Designing a nanobody against a PqqD family protein

How can a binder satisfy a surface that mixes charged side chains, oily ones and exposed backbone? This site, spread over helices, strands and loops of a PqqD family protein from Alphaproteobacteria, poses that problem.

Target sequence: MERGTVVITADTVLRRKPDLVASDMGGETVMLDIDSGRYFGLSGVGPHLWDALARDTRVDALVASVREQFDAAPDEDVEHDVMEFLNRLVDKGLVRVVG

Starting nanobody: EVQLVESGGGLVQAGGSLRLFCAASGFTLSNIFVAWLRQAPGKRREWVADIAGDDDTSYADSVKDRFTISRDNAKNTVSLQMNSLKPEDTAIYFCARPRNPDVRHILAFARDYAYWGQGTQVTVSS

Backbone model:
């Protein structure tokens, strides 16, 4: 069995897992992963990114969309923080690398 | 109202250890999502580790294998054991939670957490 750490780059194409049941709860998205039986919550920019991931989407496009639609705080590194967020979704099996 | 209070910070030599505590006032930390974040001088607040209500844990790559987050339901605390400390770990450490803590959250920015403690200073000298 071979196990590697998934590393995403700006060129990576991502897509959300198809079998998640999701509901909007007061500005948060709550998702049930039926395979694991676990619930996951997203808020802030998370629900926006989740909606974009309904289609095959490049990481750099996701970062750009956050810059376009959300005002960054002075101490925020949007590219770094969005990429770390996306990598965490991949690590938790909520988002897949397509190509 | 939700109130979080951090404690356990201090001055330590590089290679040393500290244990931080996050306590709740007037409510329980049992079975809820809690995170630790930190802010180094001149830097942004960054995510360090979190623990979900089912005790599933996650860690930032920079602290993995050195830090351990855990929950003590009897004491109503969440703690962060920090081993092999480096000068780069010098920061104010905060515990935080989202508005709905009943599930695990993955949050992109520090501002996405709804409730924060006041923080506890950790200083690691060379």
């Amino acid at each position: 069995m071979e196990r590697g750490t998934v590393v995403i780059t700006a060129d990576t194409v991502l897509r959300r897992k198809p079998d998640l049941v999701a509901s909007d709860m007061g500005g948060e998205t709550v998702m049930l992963d039926i395979d694991s039986g676990r619930y996951f919550g997203l808020s802030g920019v998370g629900p926006h990114l989740w909606d974009a991931l309904a289609r095959d989407t490049r990481v750099d496009a996701l970062v750009a969309s956050v810059r376009e639609q959300f005002d960054a705080a002075p101490d925020e590194d949007v590219e770094h923080d969005v990429m770390e967020f996306l990598n965490r979704l991949v690590d938790k099996g909520l988002v897949r690398v397509v190509g | 109202e939700v109130q979080l209070v951090e404690s356990g910070g201090g001055l330590v030599q590089a290679g040393g250890s500290l244990r931080l505590f996050c306590a709740a006032s007037g409510f329980t930390l049992s079975n809820i999502f809690v995170a630790w974040l930190r802010q180094a001088p001149g830097k942004r607040r960054e995510w360090v580790a979190d623990i979900a209500g089912d005790d599933d844990t996650s860690y930032a790559d920079s602290v993995k294998d050195r830090f351990t987050i855990s929950r003590d339901n009897a004491k109503n605390t969440v703690s962060l054991q920090m081993n092999s400390l480096k000068p780069e770990d010098t920061a104010i450490y905060f515990c935080a939670r989202p508005r709905n803590p009943d599930v695990r959250h993955i949050l992109a920015f520090a501002r996405d957490y709804a409730y924060w403690g006041q923080g506890t200073q950790v200083t690691v000298s060379s």

All structures and changes in binding here are computed, not measured. Residues are numbered sequentially along each chain, without an antibody scheme. Each candidate makes a replacement in the baseline, the best nanobody so far.

Problem. His105, in the binder's CDR3 loop, rests against target Gly41. Would H105L be expected to raise or lower binding?

Solution. Lower it, most likely. Leucine reaches target Leu42 as well as Gly41, but binder Arg44 loses its salt bridge to target Asp81, and binder Val103 leaves target Tyr39. These losses may outweigh the added packing.

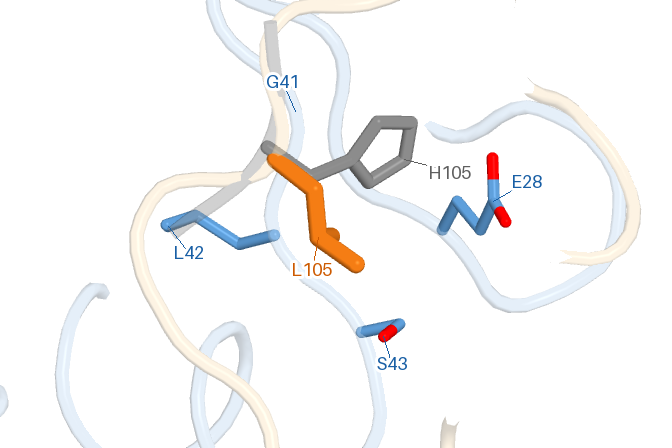
H105L beside target Gly41 and Leu42, with the old side chain gray, the new one orange and target residues blue. Dashes in these pictures mark polar contacts in a single prediction; the text counts only contacts that most of the models share.

Problem. Asn100 in CDR3 only grazes target Glu28. Would the nanobody bind better or worse after N100R?

Solution. Worse, by prediction. Arginine lies against Glu28 and hydrogen-bonds to the backbone of target Met25, gains that do not explain the result. A lost hydrogen bond between binder Arg44 and target His80 may contribute.

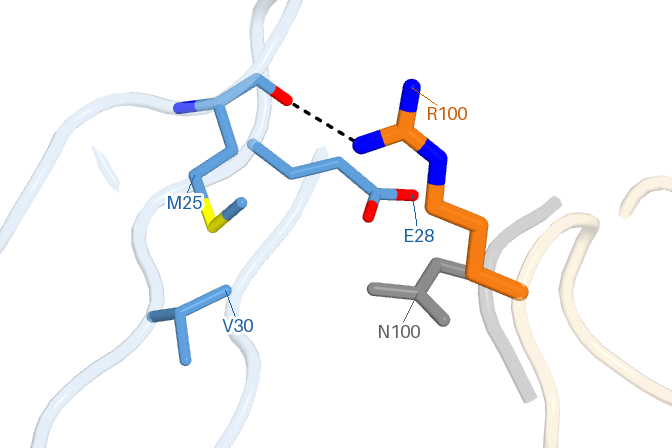
N100R with target Met25, Glu28 and Val30.

Problem. Asp112 in CDR3 sits just within reach of target Ser43, Gly44 and Val45. Does the D112M candidate lose affinity?

Solution. Yes, predicted affinity is lost. Methionine touches target Ser43 and Phe85, and its backbone hydrogen-bonds to Ser43. Possibly an oily side chain suits the polar backbone here less well than a carboxylate does.

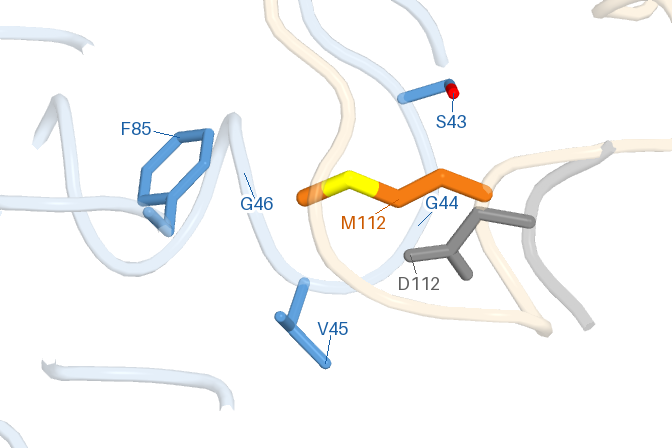
D112M with target Ser43, Gly44, Val45 and Phe85.

Problem. The baseline still has Asp112, skimming that same stretch. Would D112E be expected to raise or lower binding?

Solution. Raise it, most likely, and D112E joins the baseline. Glutamate settles against target Gly44 and hydrogen-bonds to the backbone of Val45. Its extra methylene probably carries the carboxylate to an amide that aspartate cannot reach.

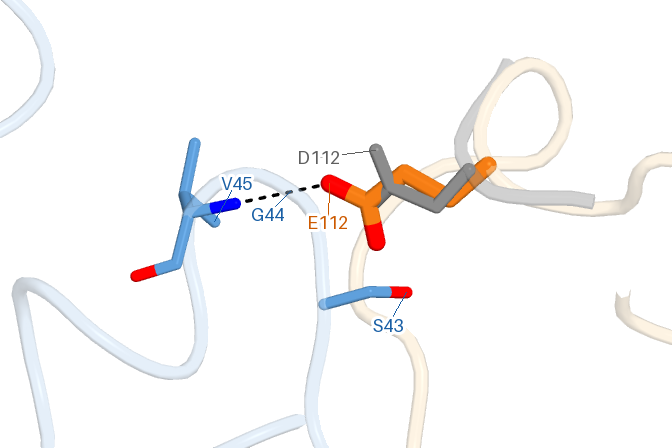
D112E with target Ser43, Gly44 and Val45.

Problem. Phe109 in CDR3 sits among target Val45, Val66, Glu76, Val78 and Asp81. Would binding be better or worse after F109S?

Solution. Far worse, in the model. Serine loses the valines and only brushes Glu76 and Asp81. A small polar side chain presumably leaves this hydrophobic pocket unfilled.

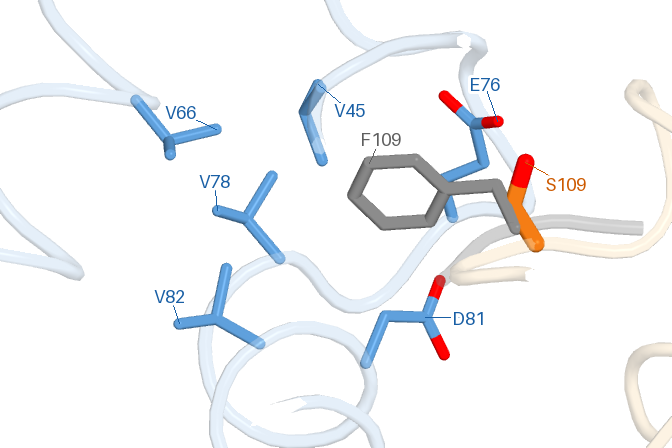
F109S with target Val45, Val66, Glu76, Val78 and Asp81.

Problem. Arg104 in CDR3 touches target Phe40 and Lys92, pairs backbones with Gly41, and lies near the positive charges of Arg88 and Lys92. Does the R104E candidate lose affinity?

Solution. No, it gains predicted affinity and becomes the baseline. Glutamate keeps the Phe40 and Gly41 contacts and forms salt bridges with target Arg38 and Lys92. The charge reversal likely turns repulsion into attraction.

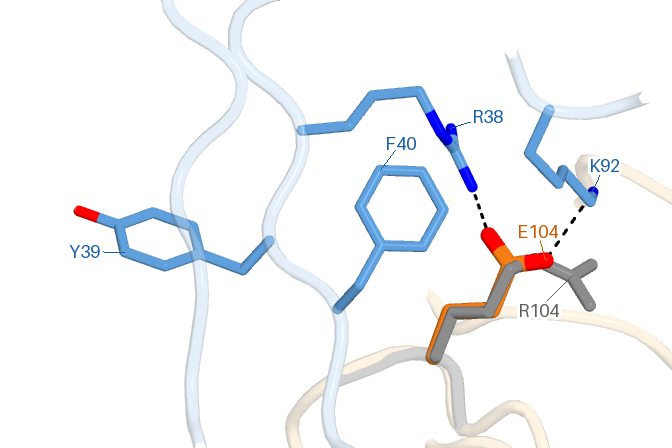
R104E with target Arg38, Phe40 and Lys92.

Problem. Leu107 in CDR3 makes only faint contact with target Ser43, Phe85 and Arg88. Would L107G be expected to raise or lower binding?

Solution. Lower it, most likely. Glycine just grazes Arg88, and binder Ile106 loses its backbone hydrogen bond with target Gly41, although other hydrogen bonds appear. Glycine's flexibility may unsettle the loop.

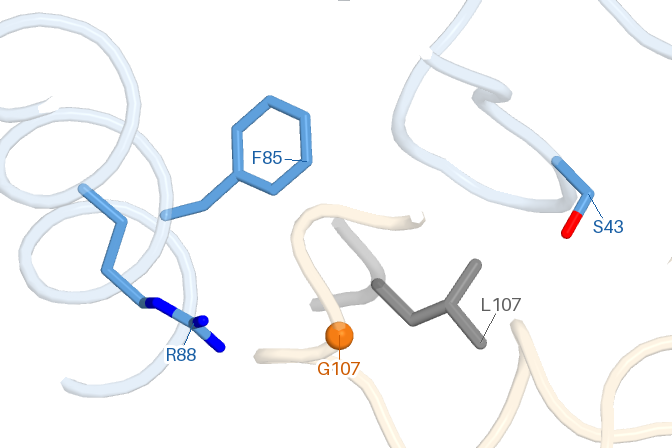
L107G with target Ser43, Phe85 and Arg88.

Problem. Binder His105 still leans on target Gly41. Would the nanobody bind better or worse after H105N?

Solution. Better, by prediction, so H105N is carried forward. Asparagine hardly meets Gly41, but binder Val103 and Ile106 now contact target Phe40, and binder Glu104 pairs backbones with target Tyr39. A small polar residue may let its neighbors settle along the strand better than histidine or leucine does.

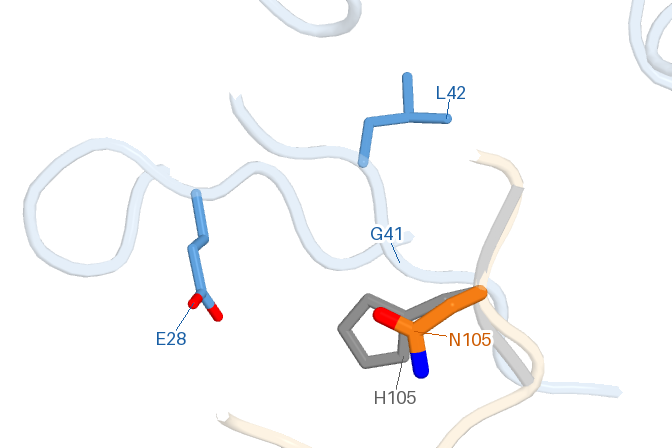
H105N with target Glu28, Gly41 and Leu42.

Problem. Binder Phe109 now touches target Val82 alongside Val45, Val66, Glu76, Val78 and Asp81. Does the F109K candidate lose affinity?

Solution. Yes, and the computed loss is large. Lysine makes a salt bridge with Asp81 but gives up the packing, while binder Arg44 loses its own bridge to Asp81. An ion pair apparently cannot replace a buried ring.

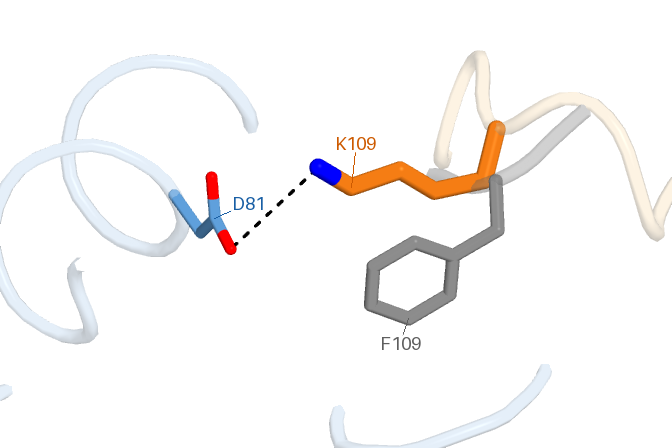
F109K with target Asp81, the old binder laid onto the new pose.

Problem. The backbone of binder Leu107 now hydrogen-bonds to target Arg88. Would L107F be expected to raise or lower binding?

Solution. Lower it, most likely. That bond disappears, and the ring merely skims target Ser43, Phe85 and Arg88. Binder Phe109 also loses target Val66 and Val82, suggesting that the added bulk shifts the loop.

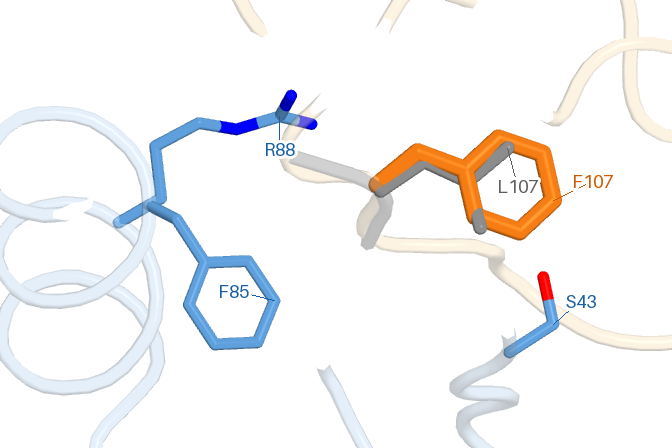
L107F with target Ser43, Phe85 and Arg88.

Problem. Binder Phe109 lies among the target's valines, beside Glu76 and Asp81. Would binding be better or worse after F109Y?

Solution. Worse, in the model. Tyrosine keeps target Val45, Glu76 and Asp81 but loses Val66, Val78 and Val82. Its hydroxyl probably fits the oily pocket poorly, while the retained ring may explain why it costs less than serine or lysine.

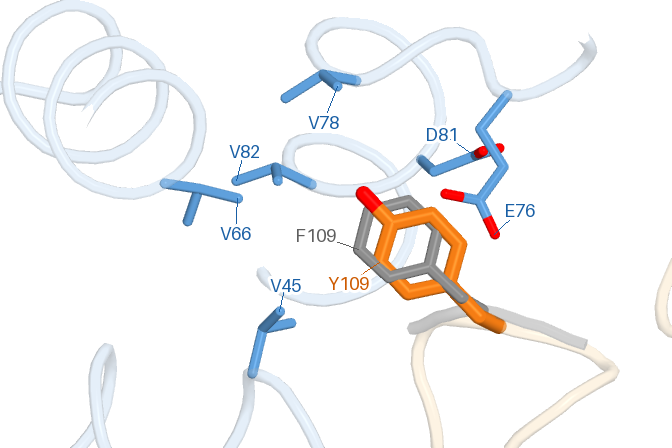
F109Y with target Val45, Val66, Val78 and Val82.

Problem. Asp50 in CDR2 forms a salt bridge with target Arg88. Does the D50T candidate lose affinity?

Solution. No, predicted affinity is about the same, and the baseline keeps Asp50. Threonine scarcely reaches Arg88. The lost bridge may be worth little, since charged groups must shed water to pair.

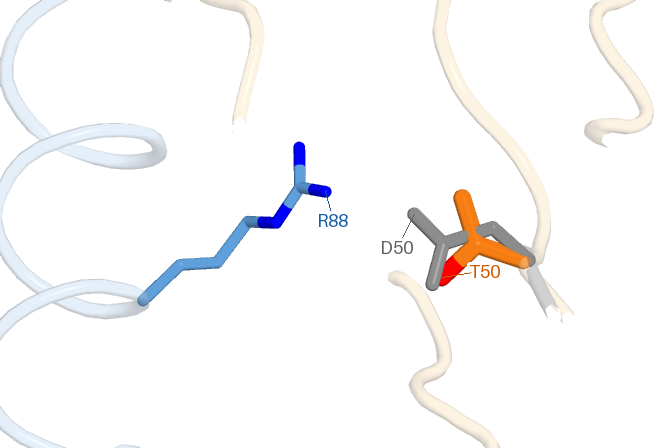
D50T with target Arg88.

Problem. Ala108 in CDR3 rests on target Phe85. Would A108L be expected to raise or lower binding?

Solution. Lower it sharply, most likely. Leucine adds contacts with target Val45, Leu49 and Val82, but binder Glu104, Ile106 and Phe109 lose their respective links to target Arg38, Lys92 and Val66. The larger side chain may wedge the loop out of place.

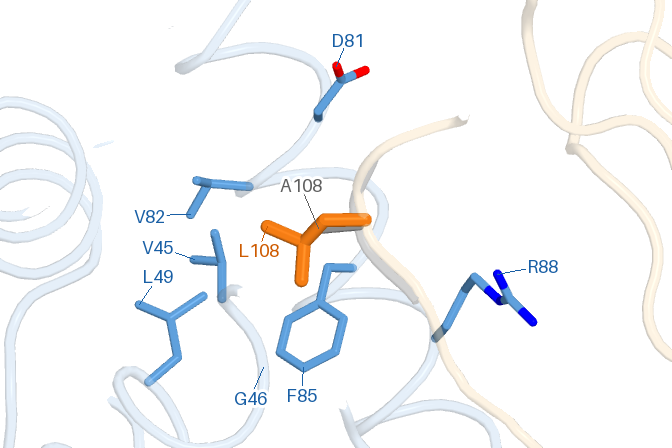
A108L with target Val45, Leu49, Val82 and Phe85.

Problem. Ile106 in CDR3 nestles among target Phe40, Phe85, Arg88, Leu89 and Lys92, and pairs backbones with Gly41. Would the nanobody bind better or worse after I106L?

Solution. Far worse, by prediction. Leucine loses all these contacts and lies against target Leu42 instead. Because the two residues are isomers, the cause is probably shape, with isoleucine's branch next to the backbone suiting both pocket and strand.

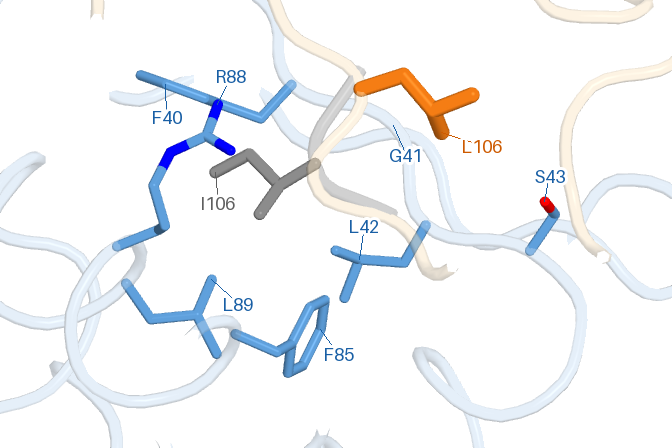
I106L with target Phe40, Gly41, Leu42, Phe85 and Leu89.

Problem. Binder Glu104 forms salt bridges with target Arg38 and Lys92, touches Phe40, and pairs backbones with Tyr39 and Gly41. Does the E104R candidate lose affinity?

Solution. Yes, computed affinity falls. Arginine retains the backbone pairing and Phe40 contact but loses the salt bridges, which points to charge as the deciding property here.

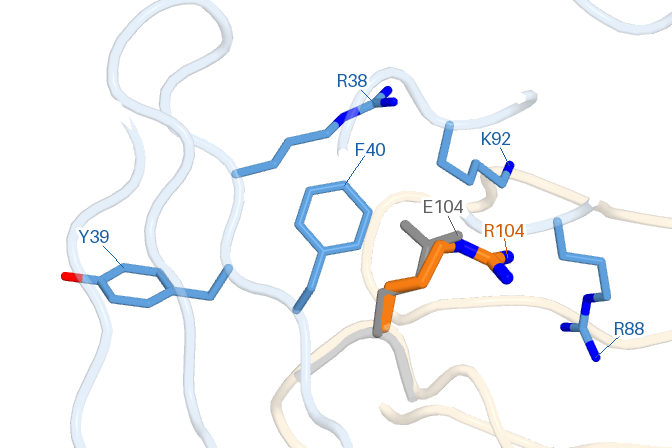
E104R with target Arg38, Tyr39, Phe40 and Lys92.

Problem. Binder Glu112 touches target Gly44 and hydrogen-bonds to the backbone of Val45. Would E112Y be expected to raise or lower binding?

Solution. Lower it greatly, most likely. Tyrosine lies against Gly44 and Val45 without the hydrogen bond, and binder Phe109 loses target Val82. As with methionine, packing seems a poor substitute for a carboxylate.

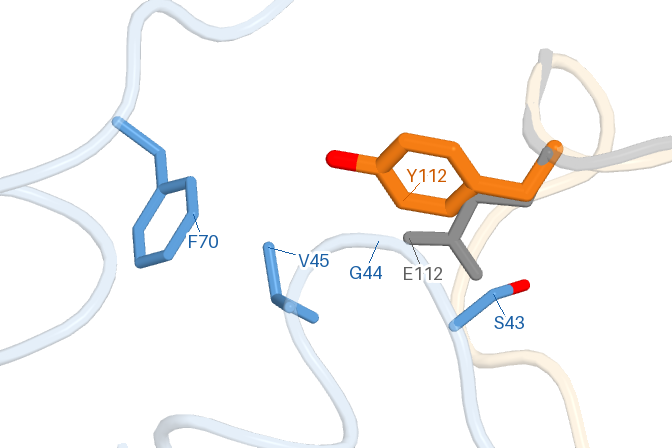
E112Y with target Ser43, Gly44, Val45 and Phe70.

The best design carries D112E, R104E and H105N. It is predicted to bind far better than the starting nanobody, and its interface is modelled with confidence.

Final sequence: EVQLVESGGGLVQAGGSLRLFCAASGFTLSNIFVAWLRQAPGKRREWVADIAGDDDTSYADSVKDRFTISRDNAKNTVSLQMNSLKPEDTAIYFCARPRNPDVENILAFAREYAYWGQGTQVTVSS

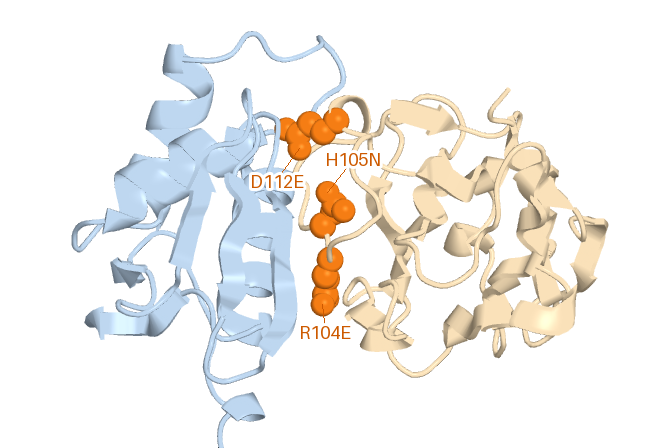
The whole final complex, target pale blue and binder pale orange, with side chains that differ from the start as orange spheres.

What does this target want from a binder? The predictions favor a CDR3 anchored by closely fitting hydrophobic side chains: Ile106 among target Phe40, Phe85 and Leu89, and Phe109 among target Val45, Val66, Val78 and Val82. Between these anchors, they prefer a small alanine at 108, and leucine over glycine or phenylalanine at 107.

They also favor glutamate at binder position 104, facing target Arg38 and Lys92, and at 112, reaching the backbone of target Val45. A small polar asparagine at 105 seems to help the loop pair with the target's strand. Outside CDR3, binder Asp54 and Asp56 meet the basic patch and framework Arg44 meets target Asp81, but their worth is untested, while binder Asp50 appears dispensable.

The predictions argue against positive charge at binder position 104, leucine at 105 or 106, bulk at 108, polar groups at 109, and oily or aromatic side chains at 112. Added contacts at one position are no guarantee of better predicted binding, especially when neighboring residues lose theirs.